# Mutating a nanobody against a jacalin-type lectin

The target is a jacalin-type lectin domain-containing protein from Centaurea solstitialis.

Target sequence: MQQHIKVRVPFTAYGIKWDEVGNSEIVQILISYGKSTINSIQFVYAEKYGVRLSKVFGEPSGFNFKPVSFDYPSERLTSVSGKYSSEGCGYPRLTTLTLCTNKRNYGPFGTFEGRTSHDFNYEFGARGFGGFHGSVWNKSICCIGVYFKPVDKLNPVKDEVD

Starting nanobody, numbered sequentially along its chain: QVQLVESGGGLVQPGGSLRLSCAASRSISSFIYMGWYRQAPGKERESVASHFSSGYTFYADSVKGRFTISRDNAKNTVYLQMNSLKPEDTAVYYCTTLGRSEPRLSWGQGTQVTVSS

Every structure and outcome here comes from computation, not from laboratory measurement.

## Tyr56 to Phe

Changing the binder's Tyr56 to Phe, in CDR2, leaves predicted affinity about the same. Either ring rests against target Tyr72 and Pro73, so the hydroxyl seems dispensable. Binder Tyr37 loses a hydrogen bond to the backbone of target Val51, at no evident cost. The starting design stays.

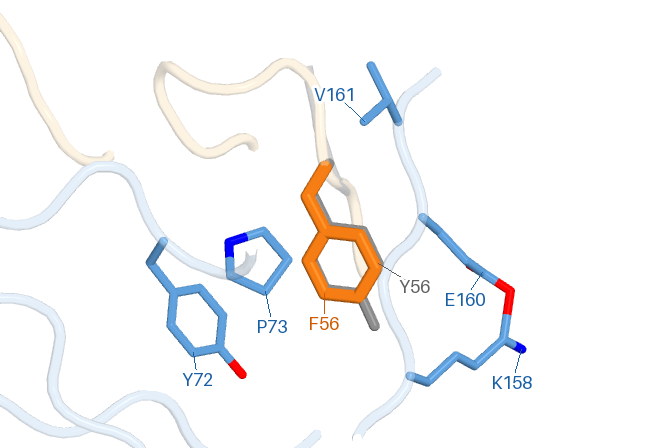
Tyr56 to Phe, with the old side chain gray, the new one orange, and target residues, including Tyr72 and Pro73, blue. Only one of the repeated predictions is pictured each time, with dashes for its possible hydrogen bonds; the discussion ignores those that don't recur across predictions.

## Tyr33 to Arg

The CDR1 mutation Tyr33 to Arg is expected to reduce affinity and is dropped. Tyrosine lies against target Gly50 and Val51, whereas the mutant cannot be placed reliably. A flexible, charged side chain probably suits this nonpolar patch less than a flat ring does.

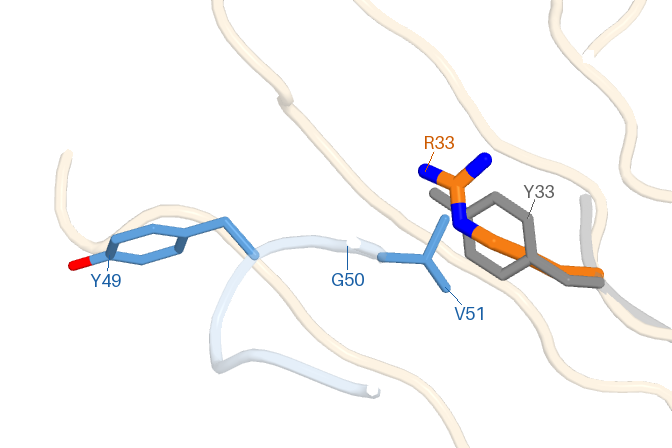
Tyr33 to Arg, beside target Tyr49, Gly50 and Val51.

## Ser54 to Thr

Ser54 to Thr, in CDR2, comes out ahead in the prediction and gives the best design so far. Threonine keeps serine's hydrogen bond to the backbone of target Tyr72 and adds packing against Asp71 and Tyr72, plausibly through its extra methyl group.

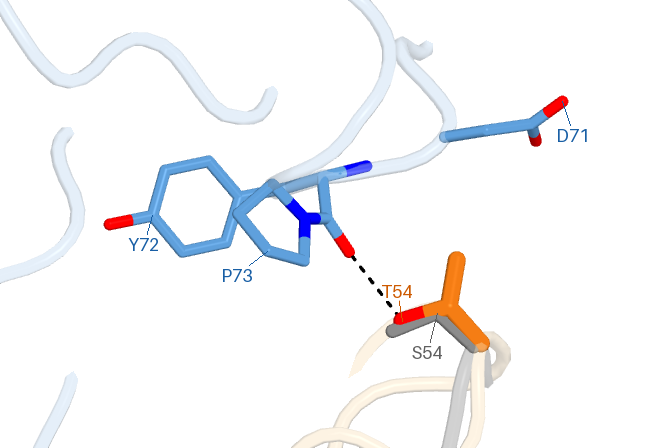
Ser54 to Thr, with target Asp71, Tyr72 and Pro73.

## Phe52 to Trp

With Phe52 to Trp in CDR2, the mutant is predicted to match the best design so far, and phenylalanine stays. The larger ring keeps contact with target Val27, Val51 and Tyr72 and also reaches Ala46. Losses elsewhere may offset this: binder Ile32 leaves target Val27, and binder Tyr56 leaves target Tyr72.

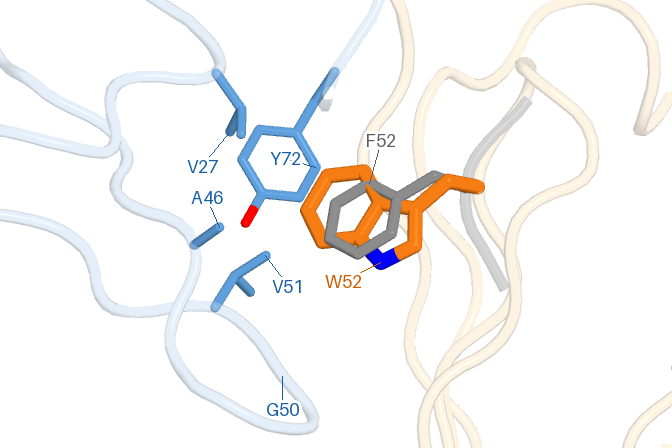
Phe52 to Trp, among target Val27, Ala46, Val51 and Tyr72.

## Leu98 to Arg

The CDR3 mutant Leu98 to Arg is expected to be a much weaker binder and is discarded. Leucine sits against target Gln28 and Val44. The mutant's binding geometry is uncertain, but burying a charge beside valine is likely to be costly.

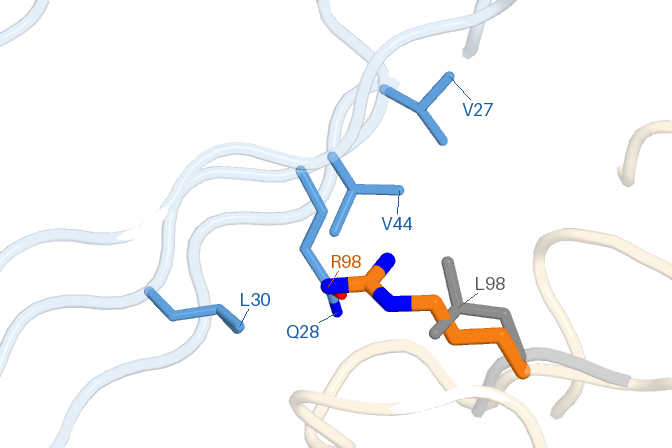
Leu98 to Arg, overlaid on the earlier design's pose, near target Gln28, Leu30 and Val44.

## Arg100 to Tyr, Ser101 to Asn and Pro103 to Glu

Together, the CDR3 mutations Arg100 to Tyr, Ser101 to Asn and Pro103 to Glu come out far behind in the prediction, and none is kept. Arg100 forms a salt bridge with target Asp71, leans on Ser69, and hydrogen-bonds through its backbone to Gln28 and Ser69. Ser101 grazes target Pro67, and Pro103 rests on target Phe65. Losing the salt bridge may matter, but the mutant has no dependable pose and the three effects cannot be separated.

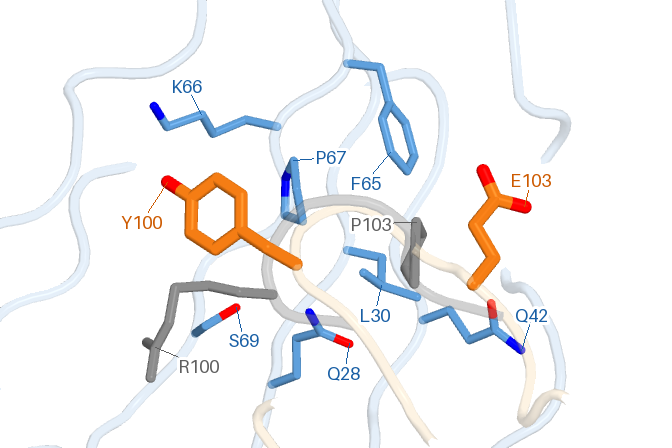
Arg100 to Tyr and Pro103 to Glu, overlaid on the earlier design's pose, with target Gln28, Phe65 and Ser69.

## Phe52 to Trp, Tyr59 to Ile and Pro103 to Gly

Combining Phe52 to Trp and Tyr59 to Ile in CDR2 with Pro103 to Gly in CDR3 is expected to enhance affinity, and all three carry forward. Trp52 again adds target Ala46, while binder Tyr56 again loses target Tyr72. Position 59 only brushes target Tyr49, before and after. Gly103 exchanges proline's packing on target Phe65 for faint contact with Leu30, Gln42 and Leu53. Tryptophan alone was neutral, so the gain appears to need at least one of its companions.

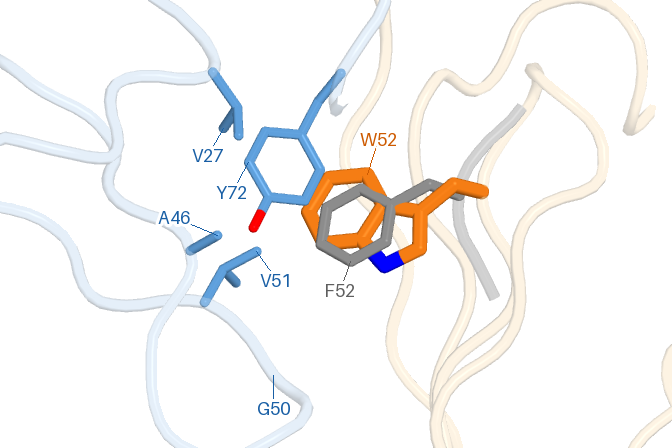
Phe52 to Trp, with target Val27, Ala46, Val51 and Tyr72.

## Glu102 to Asp

Glu102 to Asp, in CDR3, is expected to make a much stronger binder, now the best design so far. The shorter side chain keeps its charge, and its marginal contacts move from target Gln28 and Leu30 to Phe65 and Pro67. Framework Tyr37 gains packing on target Gly50, while binder Phe58 loses target Tyr49. These small shifts do not readily explain so large a gain.

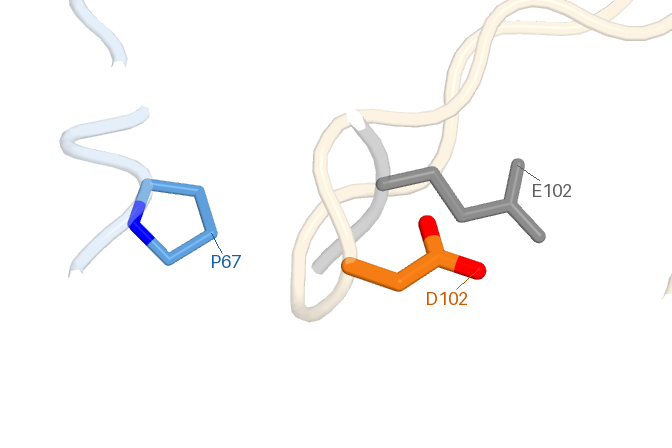
Glu102 to Asp, near target Pro67.

## Ile32 to Val, Tyr33 to Arg and Gly99 to Ser

Predicted affinity falls sharply with Ile32 to Val and Tyr33 to Arg in CDR1 plus Gly99 to Ser in CDR3, so the set is rejected. Beforehand, Ile32 contacts target Gln28 and Ser69, Tyr33 covers target Gly50 and Val51, and the Gly99 backbone bonds to target Gln28. The new contacts are uncertain. Arg33 was unfavorable alone and probably contributes.

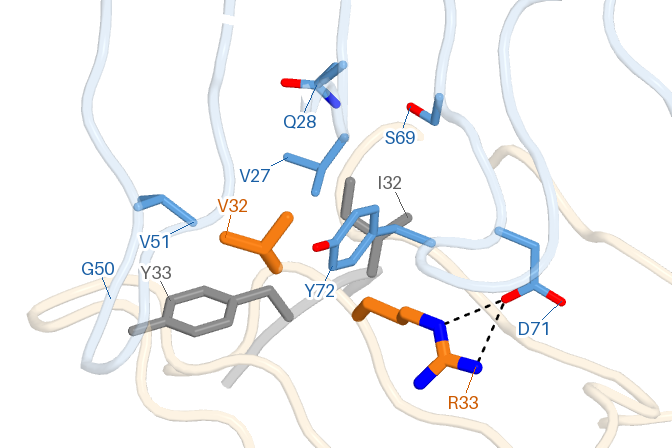
Tyr33 to Arg and Ile32 to Val, with target Gln28, Gly50, Val51 and Ser69.

## Tyr56 to Phe in the current design

Tyr56 to Phe again makes no appreciable difference to the prediction, and tyrosine remains. Both rings now lie against target Pro73 alone, a contact that needs no hydroxyl.

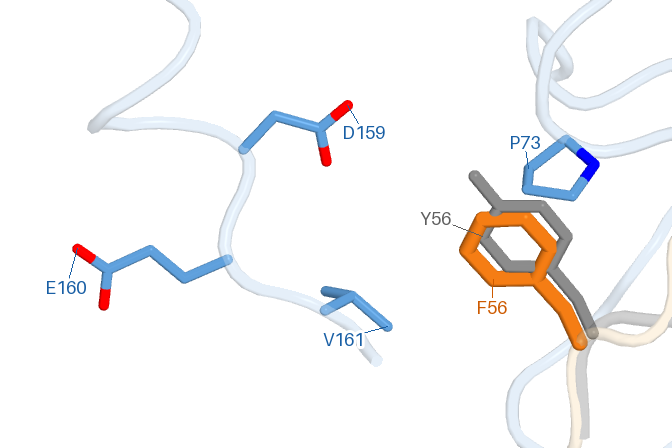
Tyr56 to Phe, beside target Pro73 and Asp159 through Val161.

## Gly55 to Ser, Arg100 to His and Asp102 to Glu

The mutant with Gly55 to Ser, Arg100 to His and Asp102 to Glu falls far behind in the prediction and is set aside. Gly55, in CDR2, has no stable target contact, Arg100 bonds to target Ser69 and Asp71, and Asp102 skims target Phe65 and Pro67. No reliable pose emerges for the mutant. Histidine, mostly neutral, would probably weaken the salt bridge, but undoing the favorable Asp102 could itself explain the loss.

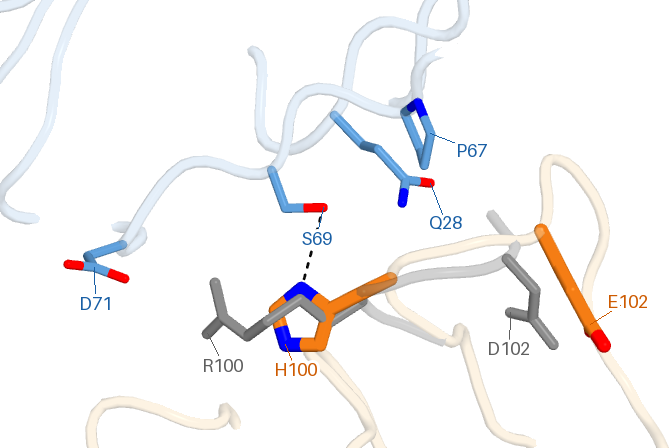
Arg100 to His and Asp102 to Glu, with target Gln28, Pro67, Ser69 and Asp71.

## Tyr56 to Gly

Tyr56 to Gly is expected to reduce affinity greatly and is not kept. Glycine has no side chain to cover target Pro73, and binder Phe58 also loses target Tyr72. Since phenylalanine is tolerated, the ring appears to be what matters.

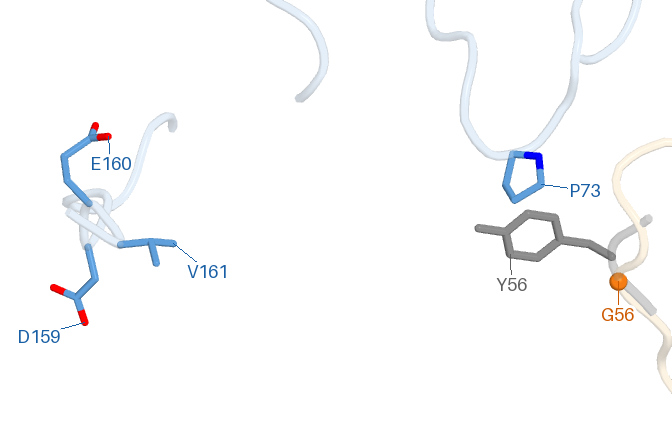
Tyr56 to Gly, beside target Pro73 and Asp159 through Val161.

## Asp102 to Gly

A much weaker binder is expected from Asp102 to Gly, so aspartate stays. Glycine trades light contact with target Phe65 and Pro67 for a backbone hydrogen bond to Gln28, and binder Phe58 regains target Tyr49. However, binder Ile32 and Tyr37 lose their packing on target Gln28 and Gly50, respectively. Aspartate may support a loop shape that neither flexible glycine nor longer glutamate holds as well.

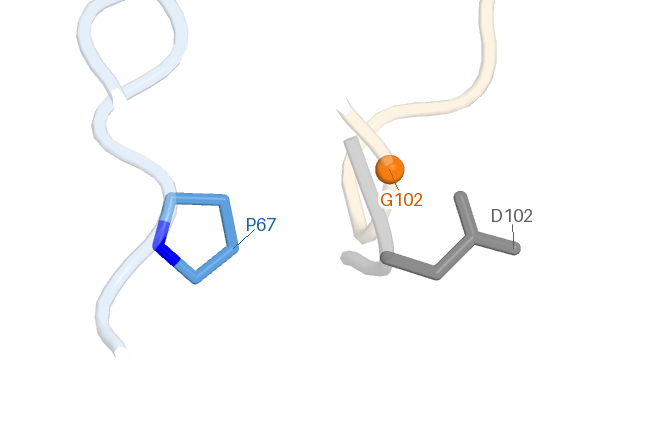
Asp102 to Gly, near target Pro67.

## Gly99 to Gln

Gly99 to Gln comes out behind in the prediction and is dropped. The backbone hydrogen bond to target Gln28 survives, but binder Tyr37 no longer meets target Gly50. The added side chain gains no contact and may shift how the binder sits.

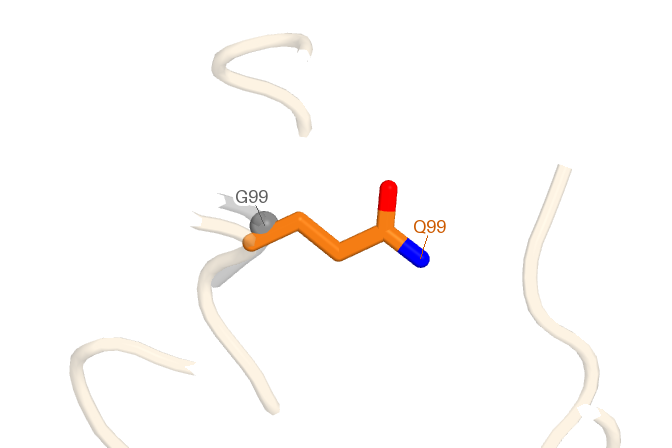
Gly99 to Gln, with no target residue close enough to draw.

## Ile59 to Tyr

Reverting Ile59 to Tyr is expected to reduce affinity, so isoleucine is retained. Either residue only grazes target Tyr49, yet the reversion costs binder Tyr37 its packing on target Gly50 and binder Asp61 its backbone hydrogen bond to target Tyr49. This isolates a benefit of Ile59 in the present design, probably an indirect one.

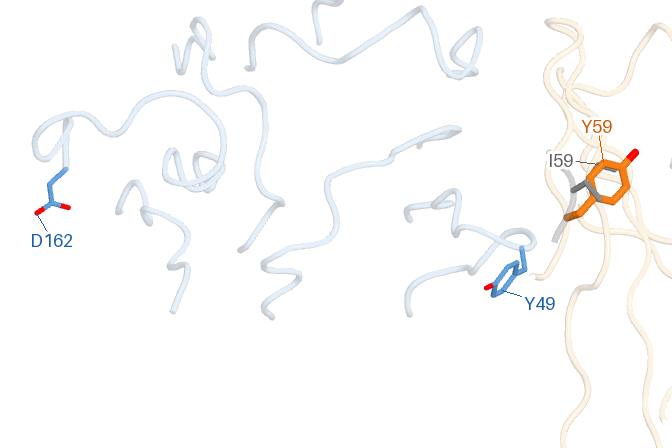
Ile59 to Tyr, with target Tyr49 and Asp162.

## Thr54 to Asn, Tyr56 to Arg and Ser101 to Asn

Thr54 to Asn, Tyr56 to Arg and Ser101 to Asn together give a far weaker predicted binder, which is discarded. Asn54 loses threonine's packing and hydrogen bond, merely brushing target Tyr72 and Pro73. Arg56 scarcely reaches target Pro73, and position 101 stays marginal at target Pro67. Binder Ile32, Tyr37 and Phe58 lose target Gln28, Gly50 and Tyr72, respectively. Phe58 regains target Tyr49 and binder Asp61 forms a salt bridge with target Lys48, but these gains evidently do not compensate. No single mutation can be blamed.

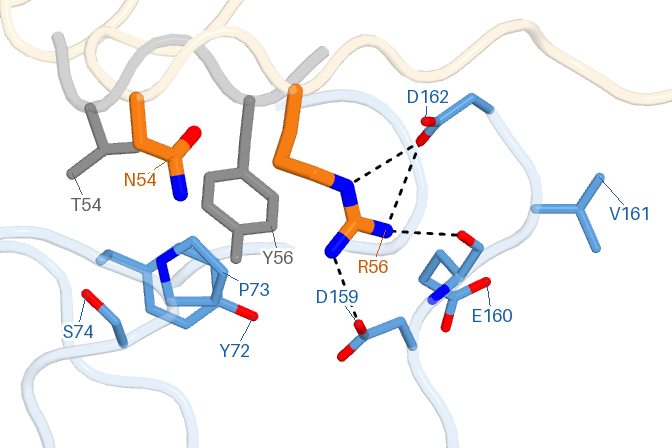
Thr54 to Asn and Tyr56 to Arg, with target Tyr72, Pro73 and Ser74.

## Ile32 to Pro, Tyr33 to Arg and Gly55 to Tyr

The prediction puts the combination of Ile32 to Pro, Tyr33 to Arg and Gly55 to Tyr far behind, and it is rejected. It replaces the CDR1 residues that cover target Gln28, Ser69, Gly50 and Val51, and adds bulk where Gly55 has no lasting contact. The mutant's placement is unreliable. Arg33 is again a suspect, and proline may distort the loop.

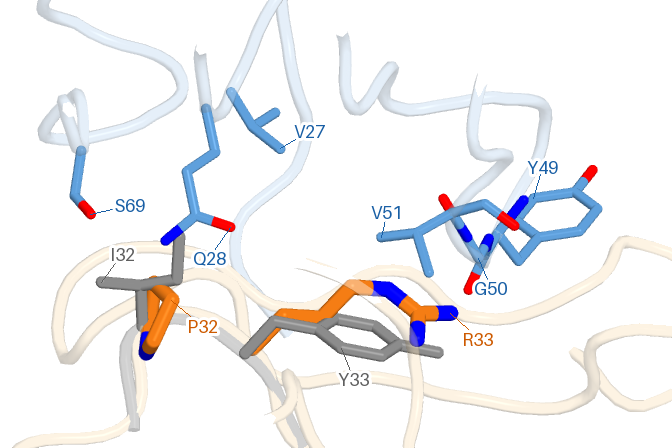
Ile32 to Pro and Tyr33 to Arg, overlaid on the earlier design's pose, with target Gln28, Gly50, Val51 and Ser69.

## Thr54 to Arg

Thr54 to Arg is expected to leave affinity about unchanged, and threonine stays. Arginine still lies against target Asp71 and adds a salt bridge to it, but gives up the packing and hydrogen bond with target Tyr72. It also approaches the target's positively charged Lys103 and Arg104, so gains and costs plausibly cancel.

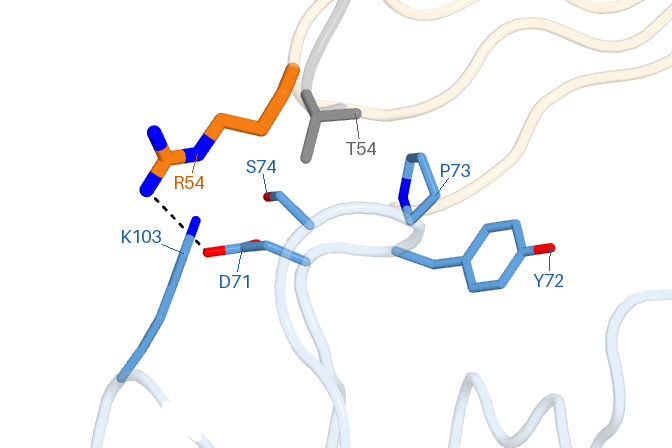
Thr54 to Arg, with target Asp71, Tyr72 and Lys103.

## The final design and what the target favors

The best design overall carries Phe52 to Trp, Ser54 to Thr, Tyr59 to Ile, Glu102 to Asp and Pro103 to Gly. It is expected to bind much more strongly than the starting nanobody, and its interface is modelled with confidence.

Final sequence: QVQLVESGGGLVQPGGSLRLSCAASRSISSFIYMGWYRQAPGKERESVASHWSTGYTFIADSVKGRFTISRDNAKNTVYLQMNSLKPEDTAVYYCTTLGRSDGRLSWGQGTQVTVSS

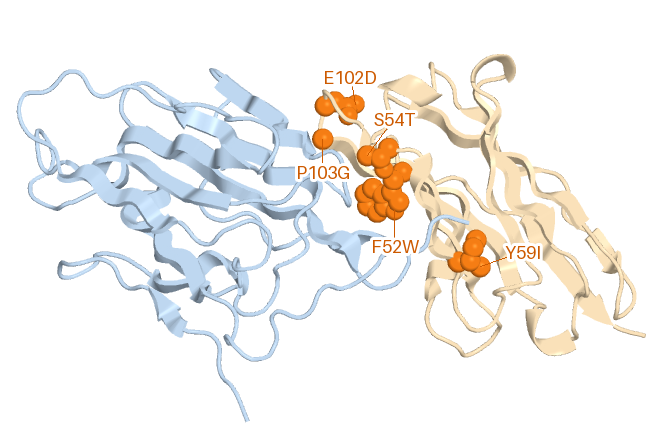
The final complex, with the target pale blue, the binder pale orange, and side chains that differ from the start as orange spheres.

The predictions favor nonpolar cover around target Val51, supplied by binder Tyr33, Leu105 and an aromatic residue at 52. Alongside, binder Tyr37, Ser47, Ser50 and Asp61 hydrogen-bond to the target's Tyr49 to Val51 segment. At target Asp71 to Pro73, the predictions favor a tyrosine or phenylalanine ring at binder position 56 and a residue at 54 that lies against Asp71, as threonine and arginine do. Binder Arg100 adds a salt bridge there, though it is never mutated alone. Binder Ile32, Leu98 and the Gly99 backbone engage target Gln28.

The predictions also favor binder Ile59 and Asp102, despite their slight direct contact. They disfavor arginine at the packing positions 33 and 98, glycine at 56 or 102, and glutamine at 99. A new hydrogen bond or salt bridge brings no predicted gain in the mutants that give up established packing for it.